Engineer: The target is the sulfur carrier subunit of molybdopterin synthase, from the Bacteroidota/Chlorobiota group. Its site spans a helical stretch and the neighboring strand and loops, and the binder is an antibody Fv.

Target: MGGSGGPLKIRVRLFASARELAGFETRELELPADGTLEDVWRQLESVNPAFERWKESTRFAVNQEYVRGGLRLRDGDEVAVLPPVSGG

Starting design: VH: QVQLVQSGAEVKKPGSSVKVSCKASGYTFSFYIISWVRQAPGQGLEWMGRIVPSIDVTNYAQKFQGRVTITADKSTSTAYMELSSLRSEDTAVYYCARAGNTPGSPWALDYWGQGTTVTVSS VL: QSVLTQPPSASGTPGQRVTISCSGSSSNIGNYGVNWYQQLPGTAPKLLIYDNNKRPRGVPDRFSGSKSGTSASLAISGLQSEDEADYYCAAADGNELGIVFGGGIKLTVL

Backbone model:
């Protein structure tokens, strides 16, 4: 029997400046079966290198609850990407 | 072992299009980025664009916006670059290259295809 | 007219240490890691240094990289004849939303 831990399919939702940097609001993201929020961030850096500058100040919510970057994700999770509050 | 094998050389007339393929093996295709870079005879490297298959995002260098289309077929682990409205200045070797030697380096091109020579002449 | 600036050529003799420079701006080298590529005649480029100073497996430790502000350097110690090649610096660029390259530097080993 082949492996049953296929890729995770995550729905990524981008707010405010994150949406503007990426050029989209919502997108499906494919991750390894053991994917984490850190992997989501790495993929955003792949979309636009400017994301790297916000790494330490950007927050995540998984299924509408704030979480930390080490959280293991499940197939079908919705990840909100919440950039820092704009100071100007 | 990671390999990127590109389609063969092409001779094209001005105004036509070319589509170059890049078949990847030795790694999980959808988790890595494929960039396309070209090099005209005697010239330097020029980034054209890339595709991020995991999130289905493409980006193109401004110079090629409107003429280049980069796609990927996850089922065959193959990326494609199509350049339209060809001109003599598009004569070059076209490379596909994978980003990342390790996780977290999406802009370093760690494995390169052998190159595809495209010659545009009348 | 590459976005990153490199001198067009450099030379050295076997056993010497040579340093190859690369200059950029805050939109690229100032904020993102520098990568270096070696291109031997007639071949595809090969990643030599990534993220300023890290070597991929198989790259000898006589190749080293560094970055200061918006400038970067590749140093090659113990120069060998097989080091004769073109060398390109590269980095992500936040304005270009992609990779920018230097114009390349031809290293001749005399």
């Amino acid at each position: 029997m082949g492996g049953s831990g296929g890729p995770l399919k995550i729905r990524v939702r981008l707010f405010a400046s994150a949406r503007e940097l990426a050029g989209f609001e919502t997108r499906e993201l494919e991750l390894p079966a053991d994917g984490t929020l850190e992997d989501v961030w790495r993929q955003l850096e792949s979309v636009n290198p400017a994301f790297e500058r916000w790494k330490e100040s950007t927050r995540f919510a998984v299924n509408q609850e704030y979480v930390r970057g080490g959280l293991r994700l499940r197939d079908g999770d919705e990840v909100a990407v919440l950039p820092p509050v704009s100071g100007g | 072992q990671v390999q990127l094998v590109q389609s063969g050389a092409e001779v094209k007339k001005p105004g036509s299009s070319v589509k170059v393929s890049c078949k990847a093996s030795g790694y999980t295709f959808s988790f890595y980025i494929i960039s396309w870079v070209r090099q005209a005879p005697g010239q330097g490297l020029e980034w054209m664009g890339r595709i991020v298959p995991s999130i289905d995002v493409t980006n193109y260098a401004q110079k090629f916006q409107g003429r280049v289309t980069i796609t990927a077929d996850k089922s065959t682990s193959t990326a494609y670059m199509e350049l339209s409205s060809l001109r003599s200045e598009d004569t070059a070797v076209y490379y596909c290259a994978r980003a990342g030697n390790t996780p977290g380096s999406p802009w370093a091109l760690d494995y390169w295809g052998q190159g595809t020579t495209v010659t545009v002449s009348s | 007219q590459s976005v990153l600036t490199q001198p067009p050529s450099a030379s050295g003799t076997p056993g010497q240490r040579v340093t190859i420079s690369c200059s950029g701006s805050s939109s690229n080298i100032g904020n993102y890691g520098v990568n270096w590529y070696q291109q031997l005649p007639g071949t595809a480029p090969k990643l030599l240094i990534y993220d300023n100073n890290k070597r991929p497996r198989g790259v000898p430790d006589r190749f080293s990289g560094s970055k200061s502000g918006t400038s970067a350097s590749l140093a090659i110690s113990g120069l060998q004849s097989e080091d004769e090649a073109d060398y390109y610096c590269a980095a992500a660029d936040g304005n270009e939303l992609g990779i920018v390259f230097g114009g390349g530097i031809k290293l001749t080993v005399l």

Analyst: Every structure here is computed, and every verdict on binding comes from a prediction about the interface rather than a measurement. Numbering runs sequentially along each chain, and antibody residues are marked heavy or light. At the start, CDR-H2 reaches from the target's strand around R27 to its helix at S46, while CDR-H3 and the light chain meet target P49.

Engineer: What comes of S to I at heavy position 54, in CDR-H2?

Analyst: A much poorer predicted binder. The serine hydrogen-bonds to target Q43 and pairs backbone to backbone with target E30. With isoleucine there is no reliable pose, perhaps because a branched, nonpolar side chain fits badly where the backbones come so close.

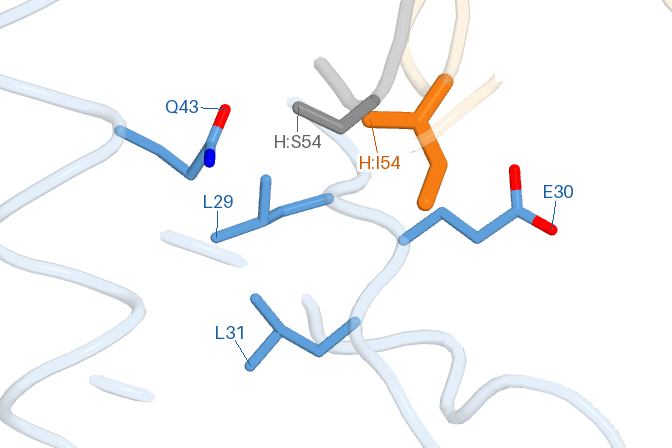
S to I at heavy 54, laid onto the earlier pose, with the old side chain gray, the new one orange, and target L29, E30, L31 and Q43 blue. In every panel, a dashed line is a polar contact in that particular model; a bond that most other predictions lack is treated as absent in the text.

Engineer: And P to W at heavy position 103, in CDR-H3?

Analyst: Predicted binding is about the same. Proline rests against target R42, whereas tryptophan finds no lasting partner. Some packing on target S46 and V47 goes, and light N31 gains contact with target R53, which may compensate. Proline stays.

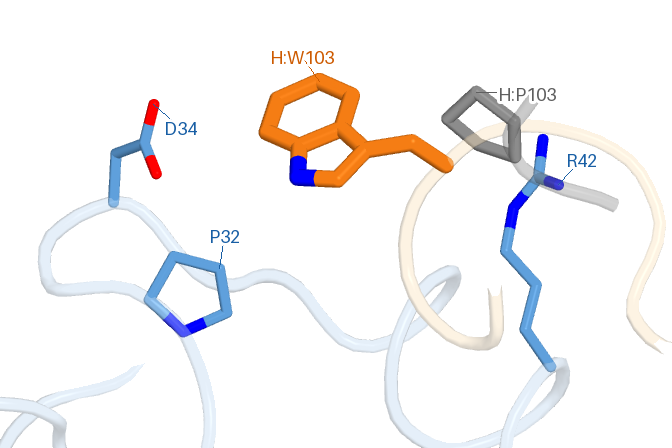
P to W at heavy 103, with target P32, D34 and R42.

Engineer: How about V to L at heavy position 57, in CDR-H2?

Analyst: It makes a comparable predicted binder. Both side chains cover target F24 and V47, so this hydrophobic patch seems to accept either, although other heavy residues lose packing on target S46 and V47. Valine stays.

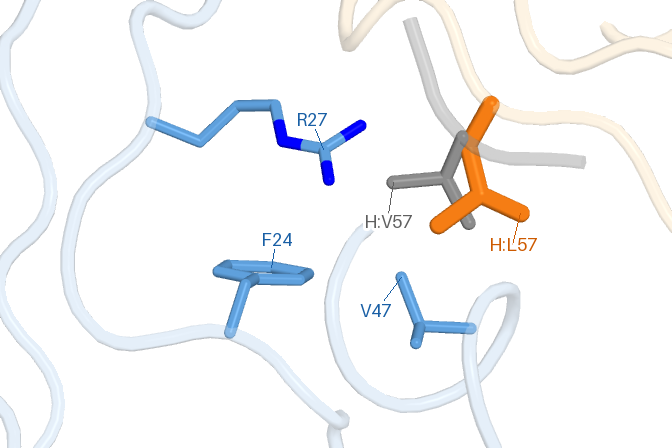
V to L at heavy 57, with target F24, R27 and V47.

Engineer: Back at heavy position 54, what does S to Q do?

Analyst: The variant is a poorer predicted binder, and its placement is uncertain. Glutamine can form hydrogen bonds, so polarity alone appears insufficient. Taken with isoleucine, this suggests that serine's small size matters beside target E30 and Q43.

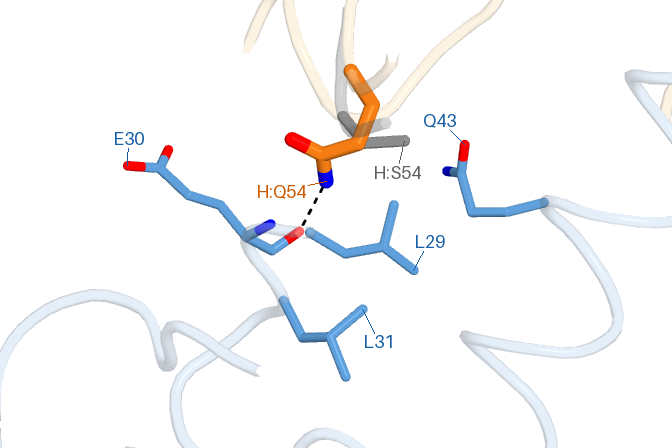
S to Q at heavy 54, with target L29, E30, L31 and Q43.

Engineer: This round pairs R to N at heavy position 50, in CDR-H2, with Y to F at light position 32, in CDR-L1. How does it fare?

Analyst: It gives a poorer predicted binder. The arginine hydrogen-bonds to the target backbone at S46 and V47, and the tyrosine does so at P49 and A50. Asparagine is shorter and phenylalanine lacks the hydroxyl, but with both changed and no dependable pose, neither can be singled out.

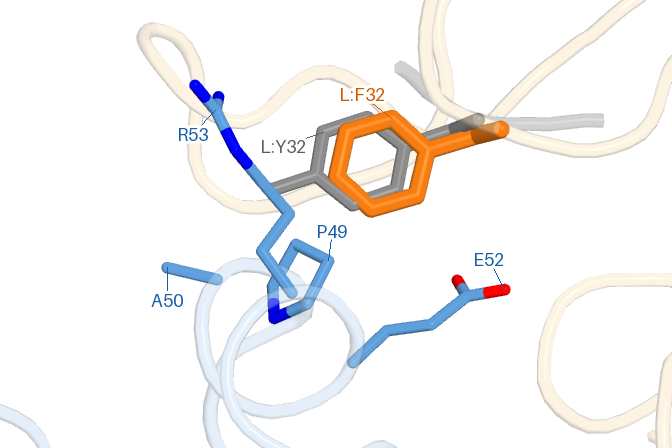
Y to F at light 32, with target P49, A50, E52 and R53.

Engineer: What about L to F at light position 97, in CDR-L3?

Analyst: Predicted binding hardly moves. Leucine only grazes target N48 and P49, while phenylalanine settles against N48. A nonpolar ring beside a polar amide may add little, and the starting sequence remains the working design.

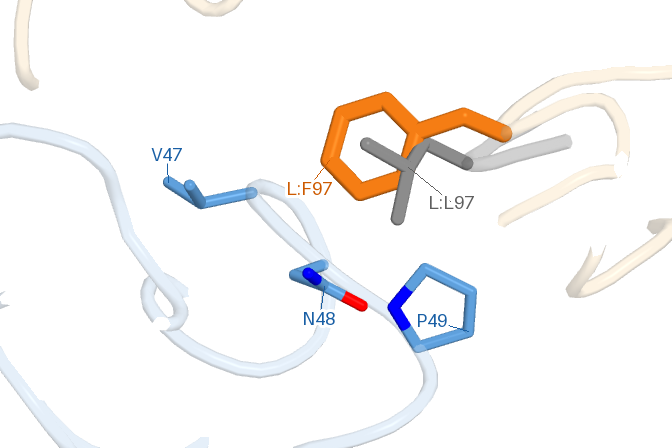
L to F at light 97, with target V47, N48 and P49.

Engineer: And G to Q at heavy position 104, in CDR-H3?

Analyst: It is neither a better nor a poorer predicted binder. Glycine has no consistent contact and glutamine merely brushes target R42, so the position looks peripheral. Glycine stays.

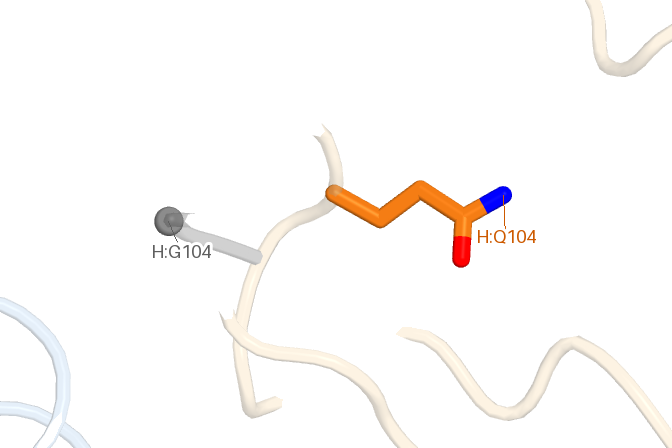
G to Q at heavy 104, with the old binder laid onto the new pose and no target residue near enough to draw.

Engineer: What follows from I to K at heavy position 55, in CDR-H2?

Analyst: A far poorer predicted binder. Isoleucine nestles against target F24, R27 and L29, and the lysine variant has no trustworthy pose. A positive charge probably sits badly among two hydrophobic residues and an arginine.

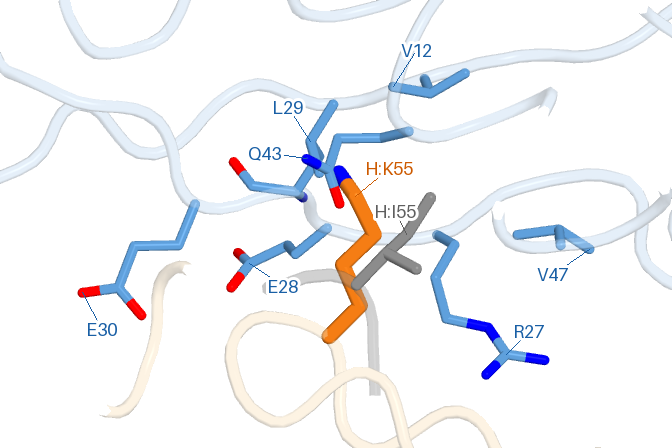
I to K at heavy 55, laid onto the earlier pose, with target residues including R27, E28, L29 and V47.

Engineer: How does Y to N at light position 32 compare?

Analyst: The two are about level as predicted binders. Asparagine gives up the tyrosine's backbone hydrogen bonds and its packing on target E52, keeping only a faint touch on P49. The contacts don't explain why that costs so little. Tyrosine stays.

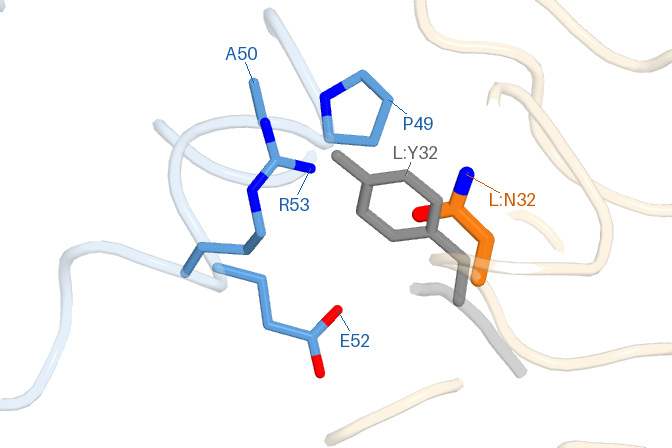
Y to N at light 32, with target P49, A50, E52 and R53.

Engineer: What about W to H at heavy position 107, in CDR-H3?

Analyst: That is a better predicted binder, and it becomes the working design. Like tryptophan, histidine hydrogen-bonds to the backbone of target E45 and lies against S46 and P49. Heavy P106 now reaches target E52, while heavy R50 loses its packing on target V47 and light Y32 its bond to target A50. The smaller ring may fit the helix more easily.

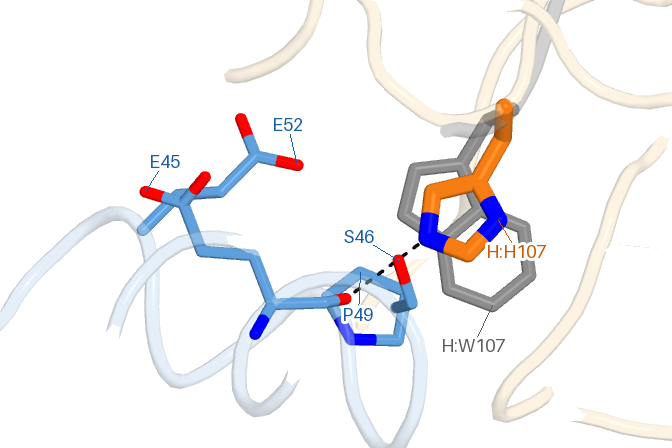
W to H at heavy 107, with target E45, S46, P49 and E52.

Engineer: Now take V to D at heavy position 52, in CDR-H2, with P to K at heavy position 106, in CDR-H3.

Analyst: Together they make a much poorer predicted binder, with no settled pose. In the working design, the valine contacts target S46 and V47, and the proline target E45 and E52. Burying an aspartate could be costly, and lysine could reshape the loop despite suiting those glutamates, but the effects can't be separated.

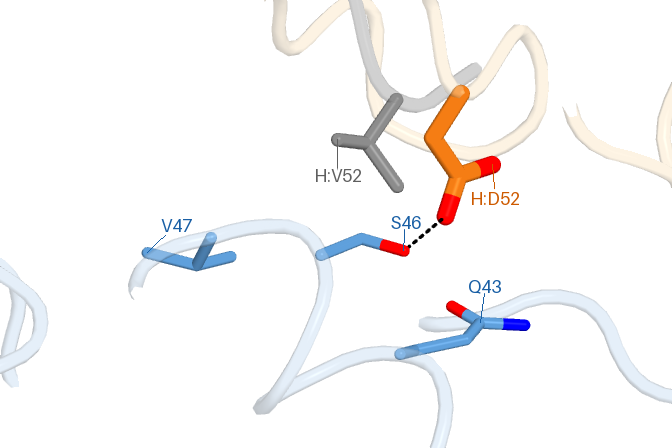
V to D at heavy 52, with target Q43, S46 and V47.

Engineer: What does F to I at heavy position 31, in CDR-H1, give?

Analyst: A poorer predicted binder. Phenylalanine lies across target E30, L31 and P32, while the isoleucine variant can't be placed with confidence. A broad, flat ring probably covers that stretch better than a branched chain.

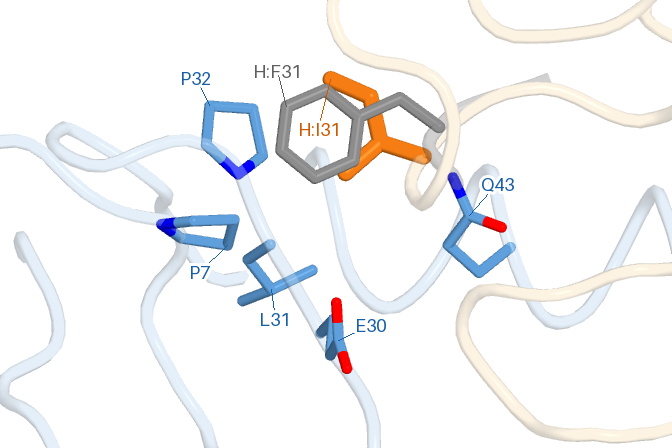
F to I at heavy 31, with target P7, E30, L31 and P32.

Engineer: And H to L at heavy position 107?

Analyst: Predicted binding is essentially unchanged, so histidine stays. Leucine loses the hydrogen bond to target E45 and only skims S46. That bond therefore seems dispensable, and histidine's advantage over tryptophan may lie in its smaller bulk.

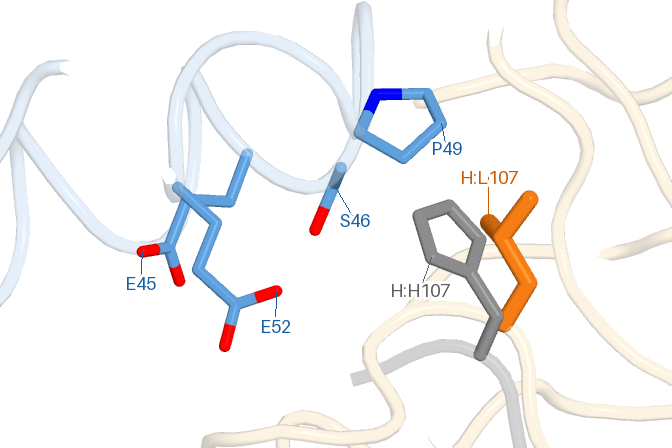
H to L at heavy 107, with target E45, S46, P49 and E52.

Engineer: How about L to A at light position 97?

Analyst: It yields a much better predicted binder and the new working design. Leucine by now presses on target N48, whereas alanine just brushes N48 and P49. Light Y32 gains packing on target A50, and heavy N101 loses a hydrogen bond to target R42. Alanine may let neighboring loops settle in a way neither leucine nor phenylalanine allows, though the contacts don't account for so large a gain.

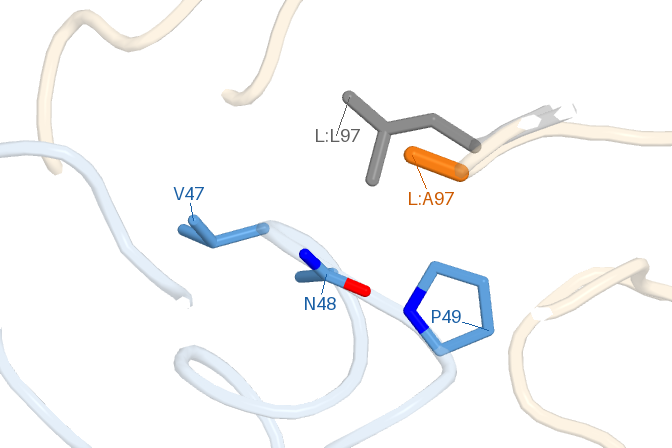
L to A at light 97, with target V47, N48 and P49.

Engineer: What happens with I to A at heavy position 55?

Analyst: The design becomes a far poorer predicted binder. Alanine makes a backbone hydrogen bond to target R27, but isoleucine's packing on F24, R27 and L29 is gone, as is that of heavy V57 on target R27. Alongside lysine, this suggests the spot needs both bulk and hydrophobicity.

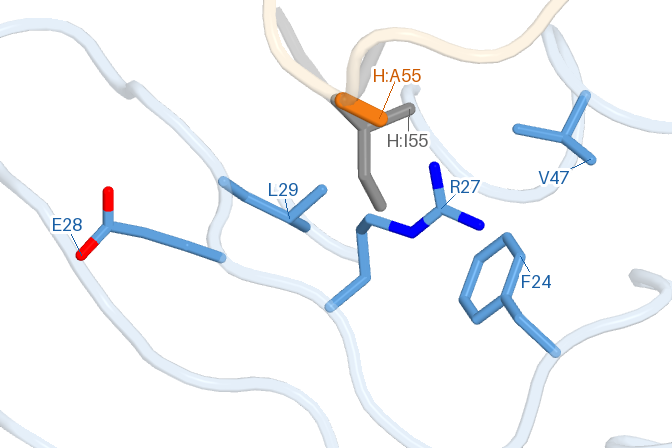
I to A at heavy 55, with target F24, R27, L29 and V47.

Engineer: And Y to L at light position 32?

Analyst: A much poorer predicted binder results. Tyrosine now spans target P49, A50, E52 and R53, and leucine keeps only E52. Lost coverage can't be the whole story, since asparagine is tolerated in the starting design. Polarity may matter, or the intervening changes may make tyrosine more important.

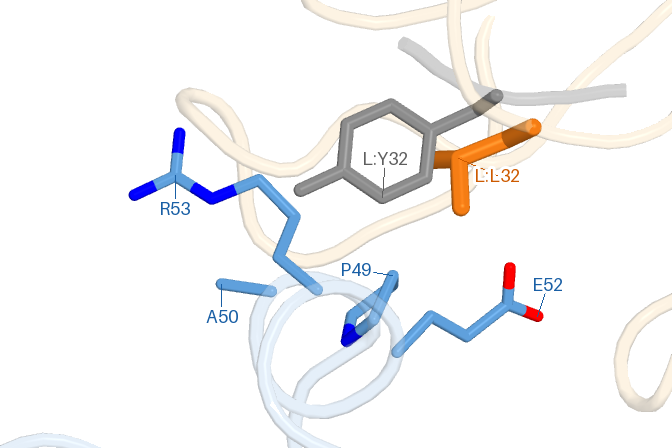
Y to L at light 32, with target P49, A50, E52 and R53.

Engineer: What of I to P at heavy position 33, in CDR-H1, with P to V at heavy position 106?

Analyst: The pair gives a better predicted binder, and both are kept. Proline at heavy 33 has less contact with target S46 than isoleucine, while valine at heavy 106 covers target R42, E45 and S46 instead of E45 and E52. Heavy N59 replaces heavy R50 in bonding to the backbone of target V47, and the backbone of heavy N101 bonds to target R42. The loops may fit the helix better, but neither change can take the credit alone.

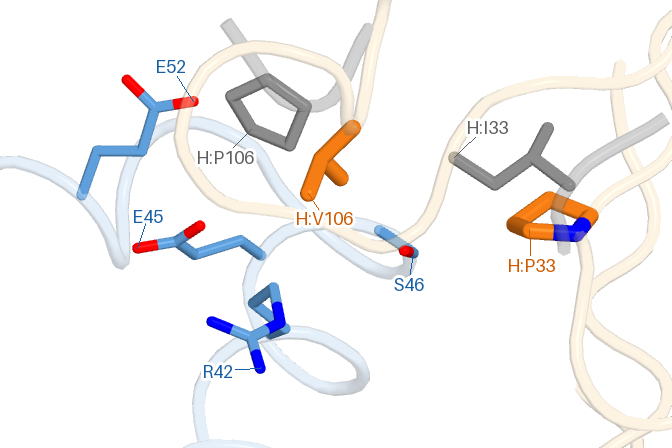
P to V at heavy 106 and I to P at heavy 33, with target R42, E45, S46 and E52.

Engineer: Which design ranks highest overall?

Analyst: That one, carrying heavy P33, V106 and H107 and light A97. It is a far better predicted binder than the start, with a confidently modelled interface.

Its sequence: VH: QVQLVQSGAEVKKPGSSVKVSCKASGYTFSFYPISWVRQAPGQGLEWMGRIVPSIDVTNYAQKFQGRVTITADKSTSTAYMELSSLRSEDTAVYYCARAGNTPGSVHALDYWGQGTTVTVSS VL: QSVLTQPPSASGTPGQRVTISCSGSSSNIGNYGVNWYQQLPGTAPKLLIYDNNKRPRGVPDRFSGSKSGTSASLAISGLQSEDEADYYCAAADGNEAGIVFGGGIKLTVL

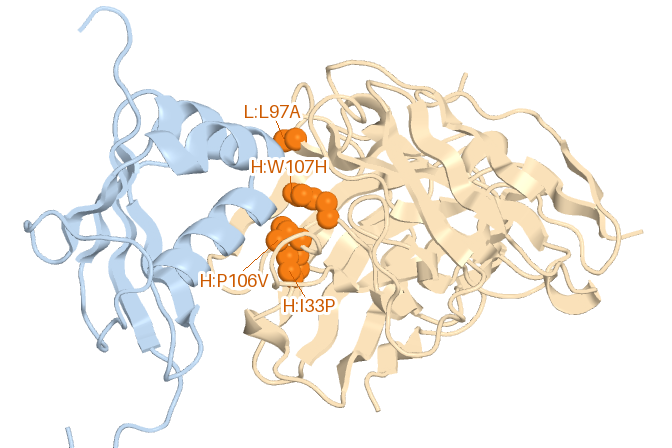
The whole final complex, with the target pale blue, the binder pale orange, and side chains that differ from the start as orange spheres.

Engineer: So what does this target want from a binder?

Analyst: Along the strand, the predictions favor a bulky hydrophobic residue at heavy 55 against target F24, R27 and L29, a small serine at heavy 54 beside target E30 and Q43, and an aromatic ring at heavy 31 over target L31 and P32. Along the helical stretch, they favor something smaller than tryptophan at heavy 107, alanine at light 97, tyrosine over leucine at light 32, and heavy P33 and V106 as a pair.

They disfavor enlarging heavy 54, and charging or shrinking heavy 55. With less certainty, because the changes come in pairs, they also argue for keeping heavy R50 and V52 beside target S46 and for avoiding lysine at heavy 106.